The target is a DUF1870 family protein.

Target sequence: MHHTVIEAYRRLLFLTVLEAAKTVACTSVRPDGVSERAWHRWESGEGAMPDEVAENLLALIRLRQREIDSIAAQIASGTEPILTAPKKGADVLEYKIKLSVFAEAMAMGCKTK

Starting binder sequence: MKTEEELLKELKKAIEKYKDVLSPKETWEKFLKAVLKSKGEEDPVKLLEAVVEAIEKEGEKKIKERQ

Predicted complex (target, then binder):
């Protein structure tokens, strides 16, 4: 994965570098993730992101995109979905992805409450 | 410092304010550009301020073009 794509995907997920390092970078061999510095190196192109981390990142982007595509399809069909703002919980990754989807959905014209 | 909730309310207000001059597609494009052009290590939620500013700037430009 190109290092500029790594940065773009992290931003789309609304994750800080620290949050990404401690969630997305959790793997079978590193269950607690990586350091903030290790993630910065991947985004700067100074190191290669491990394949398992890249697959985690891609899976989350695909999940996010499926949510956006579902909302876009409802809007296009004339269904007017009403989205509820996400609430903070213990799972920062889940919250940030929901927040990212909610903000983009608003920008797409989806109604919210 | 603004909370995520306050930033989302500002975004909603800006979208509503300019809905008659900005299409949903134009608004969405401004959102994506602002999010993807942010620098570095900042909390991406704070980018909602930049999104609001981008929508307001384009909305005001469209109003002036109609006059």
């Amino acid at each position: 994965m190109h290092h500029t794509v790594i940065e773009a995907y992290r931003r789309l997920l609304f994750l800080t570098v620290l949050e990404a390092a401690k969630t997305v970078a959790c793997t079978s061999v590193r269950p607690d993730g990586v350091s903030e510095r290790a993630w910065h190196r991947w985004e700067s192109g100074e190191g290669a992101m491990p394949d398992e981390v890249a697959e985690n990142l891609l899976a989350l982007i695909r999940l996010r995109q499926r949510e956006i595509d579902s909302i876009a399809a409802q809007i296009a069909s004339g269904t007017e979905p009403i989205l509820t703002a996400p609430k903070k919980g213990a799972d920062v990754l889940e919250y940030k992805i929901k927040l990212s989807v909610f903000a983009e959905a608003m920008a797409m014209g989806c109604k919210t409450k | 410092m603004k909370t995520e909730e306050e930033l989302l309310k500002e975004l909603k207000k800006a979208i509503e304010k300019y809905k008659d001059v900005l299409s949903p597609k134009e608004t969405w494009e401004k959102f994506l550009k602002a999010v993807l052009k942010s620098k570095g290590e900042e909390d991406p939620v704070k980018l909602l301020e930049a999104v609001v500013e981008a929508i307001e700037k384009e909305g005001e430009k469209k109003i002036k073009e109609r006059q």

All structures and binding outcomes here are computed predictions, and none has been measured.

We begin with L11->V, taking the starting design as the baseline. In binder helix 1, L11 rests against target A103 and M106. The calculation strongly disfavors the variant and cannot place it reliably on the target. Valine is shorter than leucine and less comfortable in a helix, so lost reach or a less stable helix may be responsible.

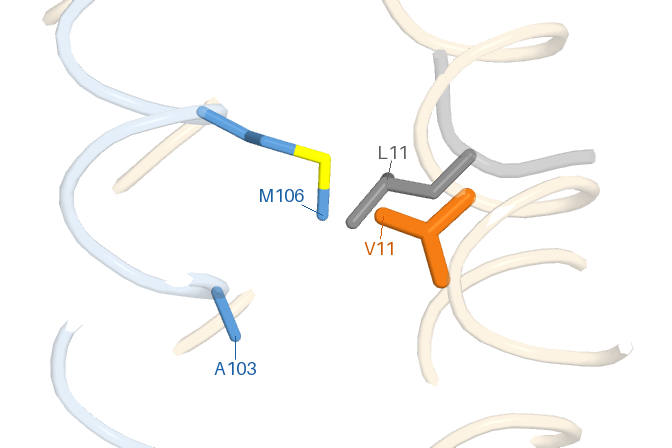
L11->V is shown by target A103 and M106, with the old side chain gray, the new one orange and target residues blue. Only one of the repeated predictions is pictured each time, with dashes for its possible hydrogen bonds; the description keeps to bonds found in a majority of the models.

K12->L replaces a helix 1 lysine that hydrogen bonds to the backbone of target T112. Predicted affinity decreases sharply, and no dependable bound arrangement emerges. A leucine side chain cannot donate a hydrogen bond, which suggests that this polar link matters.

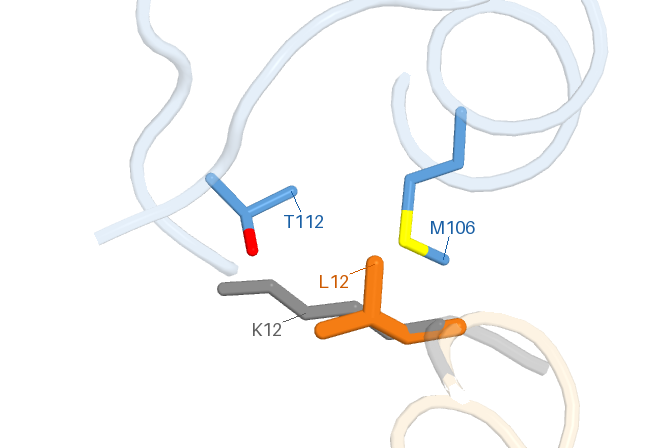
K12->L is shown near target M106 and T112.

In helix 2, V35->Y changes a valine that lies against target R11 and F14. The variant is predicted to bind much more weakly. Its placement is too uncertain to read contacts from, but the tyrosine ring may be too bulky for the space.

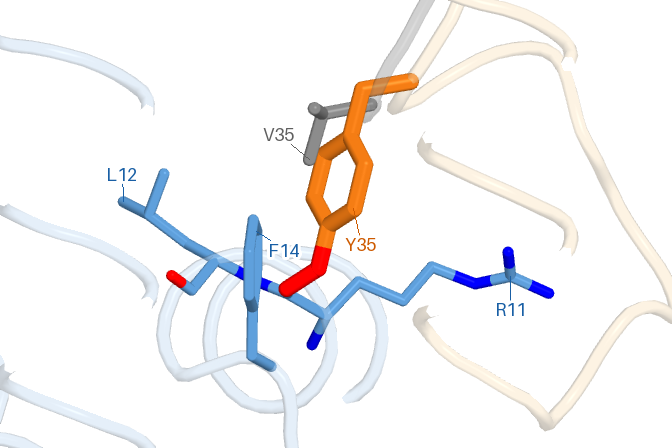
V35->Y appears with target R11, L12 and F14.

P24->A + L36->Q alters both ends of helix 2, where P24 grazes target A107 and M108, and L36 sits against target A8 and L12. The pair is expected to hurt badly. Binder A24 stays peripheral, Q36 only brushes target R11, and binder V35 loses target F14. Putting a polar amide on a hydrophobic patch is a plausible cause, although neither mutation is tested alone.

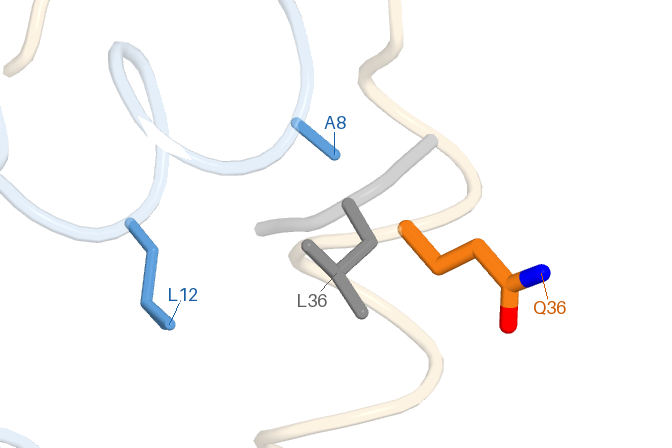
L36->Q is drawn beside target A8 and L12.

D43->S falls in the loop before helix 3, where D43 makes only glancing contact with target T16. Predicted affinity increases greatly, and this variant becomes the baseline. S43 is just as peripheral, but binder E4 gains a salt bridge to target K96 and binder L47 meets target R11, while binder V35 loses target F14. The benefit is probably indirect: a small, neutral residue may let the loop and helices settle differently.

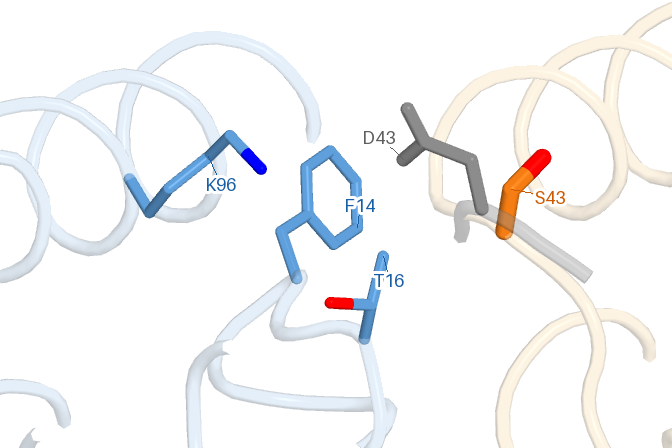
D43->S is shown with target F14, T16 and K96.

T27->I changes a helix 2 threonine that leans on target A107. The calculation disfavors it heavily. Isoleucine keeps that contact, but the backbone hydrogen bond between binder W28 and target A107 disappears, as do the links from binder E4 and K12 to target K96 and M106, respectively. The larger side chain may wedge apart two closely approaching backbones.

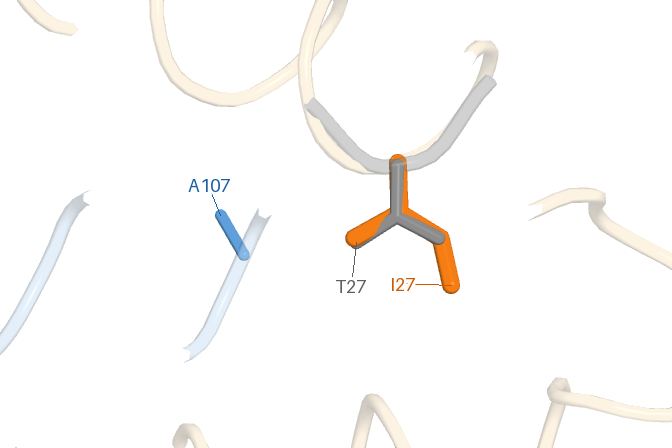
T27->I appears next to target A107.

S38->T + L47->F changes two binder residues that touch target R11: L47 in helix 3, and the loop residue S38, which also hydrogen bonds to it through the backbone. Predicted binding is far weaker. T38 retains the hydrogen bond but no longer nestles against the arginine, while F47 still touches it. These modest differences do not explain so large a loss.

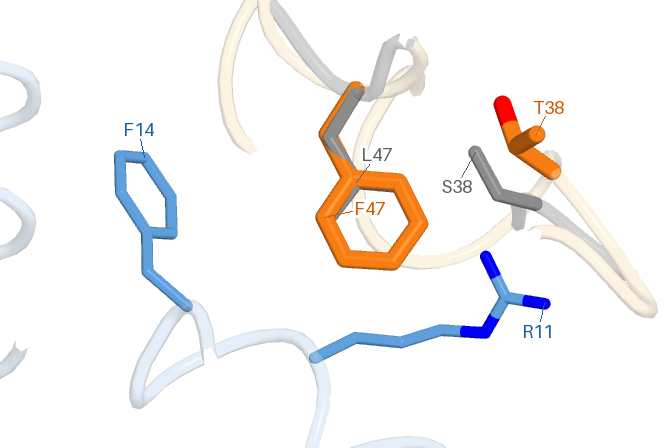
S38->T + L47->F is drawn with target R11 and F14.

P44->A replaces the proline at the start of helix 3, which contacts target F14. The variant is predicted to bind more tightly, so A44 joins S43 in the baseline. Alanine touches both F14 and K96 of the target. Binder E4, V35 and L36 also regain target K88, F14 and A8, respectively, although binder L8 loses target A103. Removing the rigid ring may allow the binder to seat more snugly.

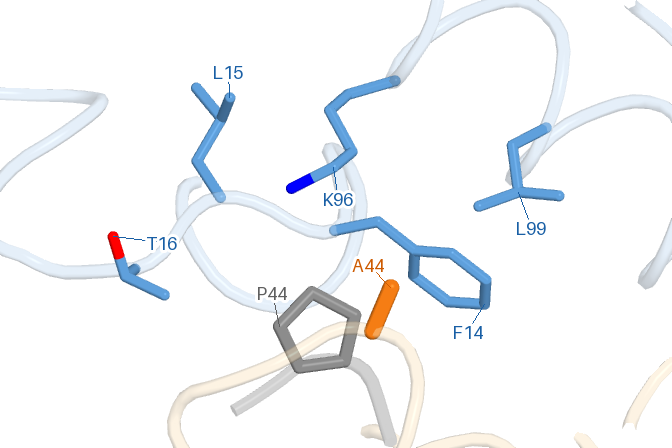
P44->A is shown among target F14, L15, T16, K96 and L99.

E4->K reverses a charge in helix 1, where E4 forms a salt bridge with target K88 and lies along target L99. Predicted affinity falls steeply. K4 touches target Y95 and L99, but the salt bridge is gone. With target K88 and K96 nearby, repulsion between positive charges is a likely reason.

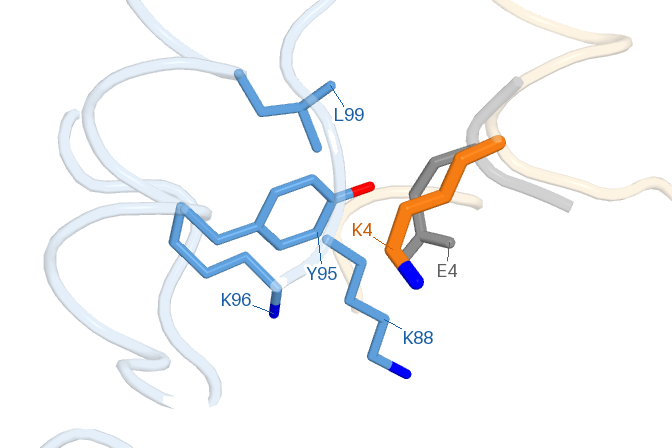
E4->K appears with target K88, Y95, K96 and L99.

E4->H + L48->I changes the same glutamate along with a helix 3 leucine that rests on target F14. The combination is disfavored by the calculation. H4 hydrogen bonds to target Y95 and touches target L99 but makes no salt bridge. I48 keeps target F14, and binder A44 loses target K96. A mostly neutral histidine may suit the nearby lysines less well than an acid does, though I48 could share the blame.

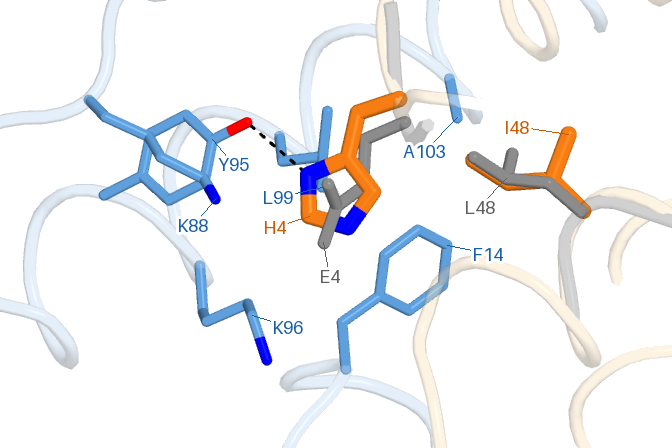
E4->H + L48->I is shown with target F14, K88, Y95, K96, L99 and A103.

K12->R returns to the binder lysine that bonds to the backbone of target T112 and, in this baseline, also touches target M106. Predicted affinity is essentially unchanged, and the baseline keeps lysine. Arginine gives up the M106 contact but still hydrogen bonds to T112. Taken with the leucine variant, this suggests that the position needs a long, positively charged hydrogen bond donor.

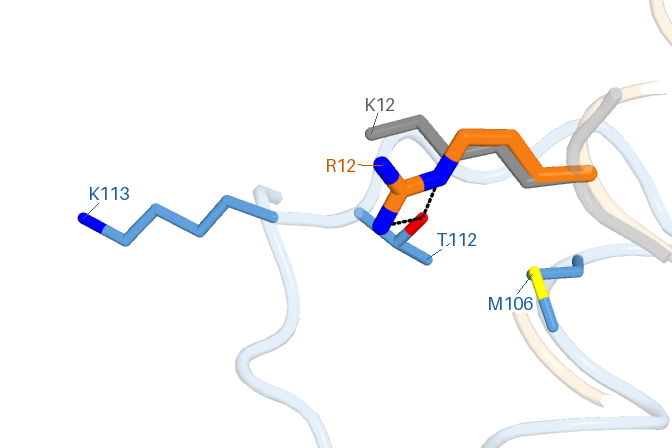
K12->R is drawn beside target M106, T112 and K113.

L8->N + E42->F pairs a helix 1 mutation with a loop mutation. Binder L8 lies against target L99, F102 and M106, while binder E42 only skims target R10, L15, T16 and V17. The variant is expected to bind far more weakly. N8 loses target L99, F42 settles against target R11, and the salt bridge from binder E4 to target K88 breaks. Asparagine probably fits the hydrophobic patch poorly, but its effect cannot be separated from that of F42.

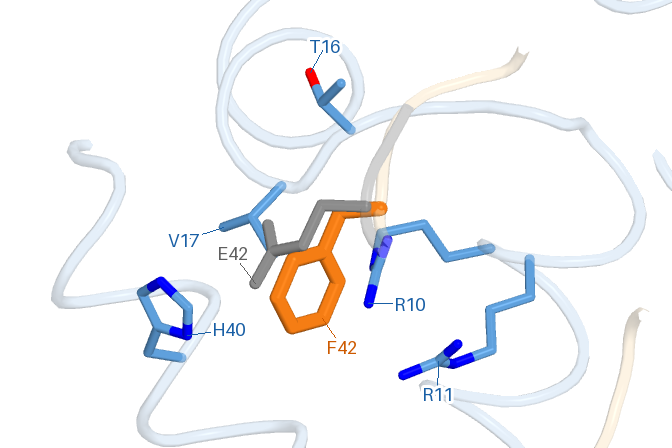
E42->F appears with target R10, R11, T16, V17 and H40.

V35->A shortens the helix 2 valine, which now contacts target R11, L12 and F14. The calculation strongly disfavors it. Alanine makes no lasting contact, binder F31 loses target F14, and binder L36 loses target A8. Since tyrosine also fares badly here, the site seems to call for an intermediate size.

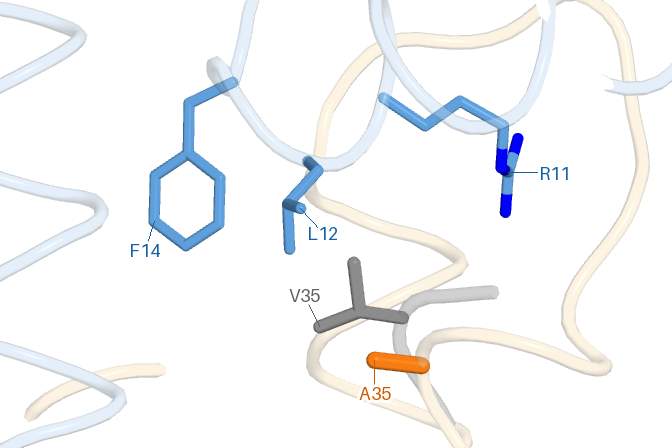
V35->A is shown by target R11, L12 and F14.

A44->W + L47->V enlarges one helix 3 residue and shrinks another. Both originals touch target F14, and A44 also touches target K96. Predicted affinity drops substantially. W44 extends to target L99, but V47 scarcely reaches target F14, and binder F31 loses it. The tryptophan may prop the interface open, the valine may leave a gap, or both.

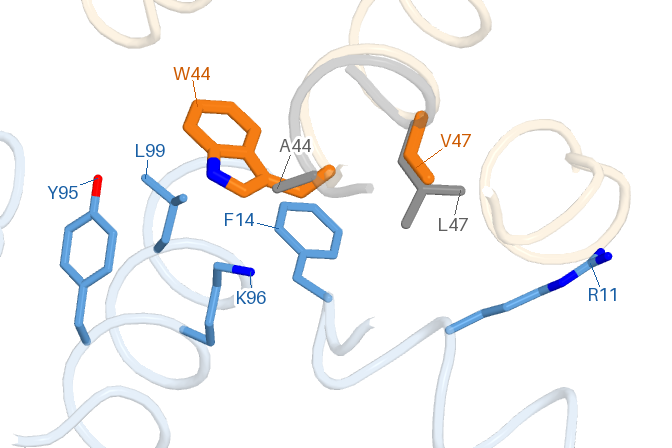
A44->W + L47->V is drawn with target R11, F14, Y95, K96 and L99.

K37->F + E41->A removes two charges from the binder. K37, at the end of helix 2, has no persistent target contact, and the loop residue E41 only grazes target R11. The pair is favored by the calculation, and both mutations enter the baseline. F37 and A41 each merely brush that arginine, so the contacts neither explain the gain nor show which mutation supplies it.

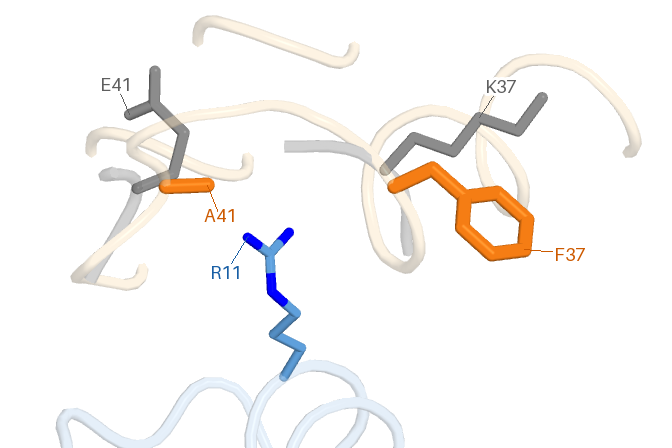
K37->F + E41->A is shown near target R11.

F31->K + A41->P changes the new loop alanine at the fringe of target R11, together with a helix 2 phenylalanine that spans target F14, A103, E104 and A107. The variant is predicted to bind much more weakly. K31 finds no stable partner, P41 remains marginal, and binder T27 and W28 lose some of their usual contacts with target A107 and M108. Exchanging a central aromatic ring for a charge is the likelier cause, although proline could also strain the loop.

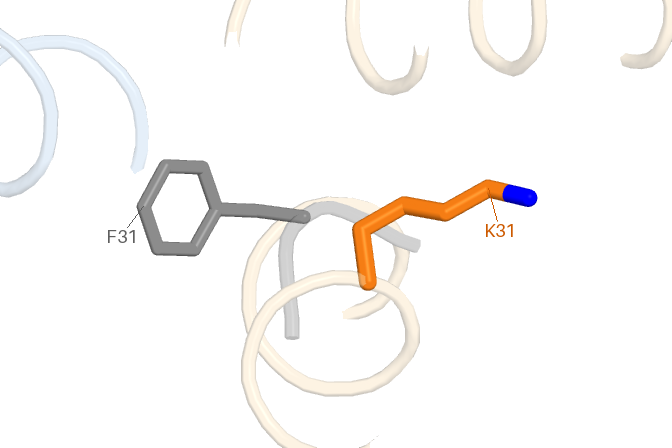
F31->K is shown with the old binder overlaid on the new pose and no target residue near enough to draw.

E4->D shortens the helix 1 acid, which in this baseline forms a salt bridge with target K96, hydrogen bonds to target Y95, and lies against that tyrosine and target L99. The calculation finds little difference, so glutamate stays. D4 keeps the hydrogen bond and the L99 contact without the salt bridge. Set beside the lysine and histidine variants, this suggests that negative charge matters more here than any particular ion pair.

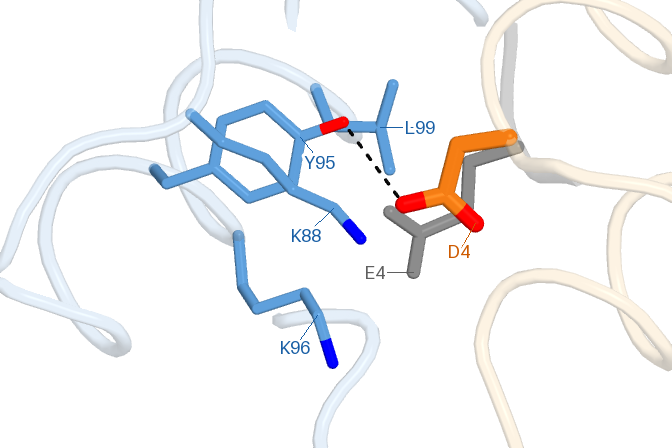
E4->D appears with target K88, Y95, K96 and L99.

The best design overall carries K37->F + E41->A + D43->S + P44->A and is predicted to bind much more tightly than the start, with a confidently modelled interface.

Final binder sequence: MKTEEELLKELKKAIEKYKDVLSPKETWEKFLKAVLFSKGAESAVKLLEAVVEAIEKEGEKKIKERQ

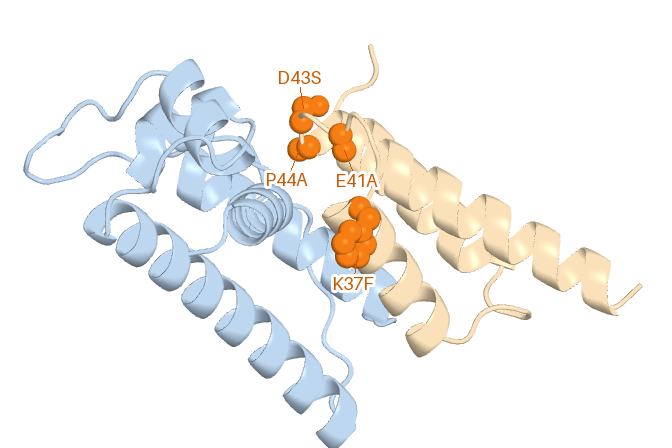
The whole final complex is shown with the target pale blue, the binder pale orange and the side chains that differ from the start as orange spheres.

For this target, the predictions favor a closely fitted hydrophobic face. Binder L8, L11 and I15 cover the target patch formed by L99, F102, A103 and M106. The aromatic ring of binder F31 bridges to target F14, which binder V35, A44, L47 and L48 also surround, while binder L36 covers target A8 and L12. Single mutations support leucine at binder position 11, threonine over isoleucine at 27, a medium-sized valine at 35 and alanine over proline at 44. The case for keeping L8, F31, L36, L47 and L48 rests on contacts and paired mutations, so it is less certain.

At the rim, the predictions favor an acid at binder position 4, near target K88 and K96, and lysine or arginine at position 12 to reach target T112. In and around the binder loop, they prefer serine to aspartate at 43 and favor F37 together with A41, although these residues have little direct contact with the target. They argue against a positive charge at position 4, loss of the hydrogen bond donor at 12, polar side chains in the hydrophobic face, and changes in bulk at the closely fitted positions 11, 27 and 35.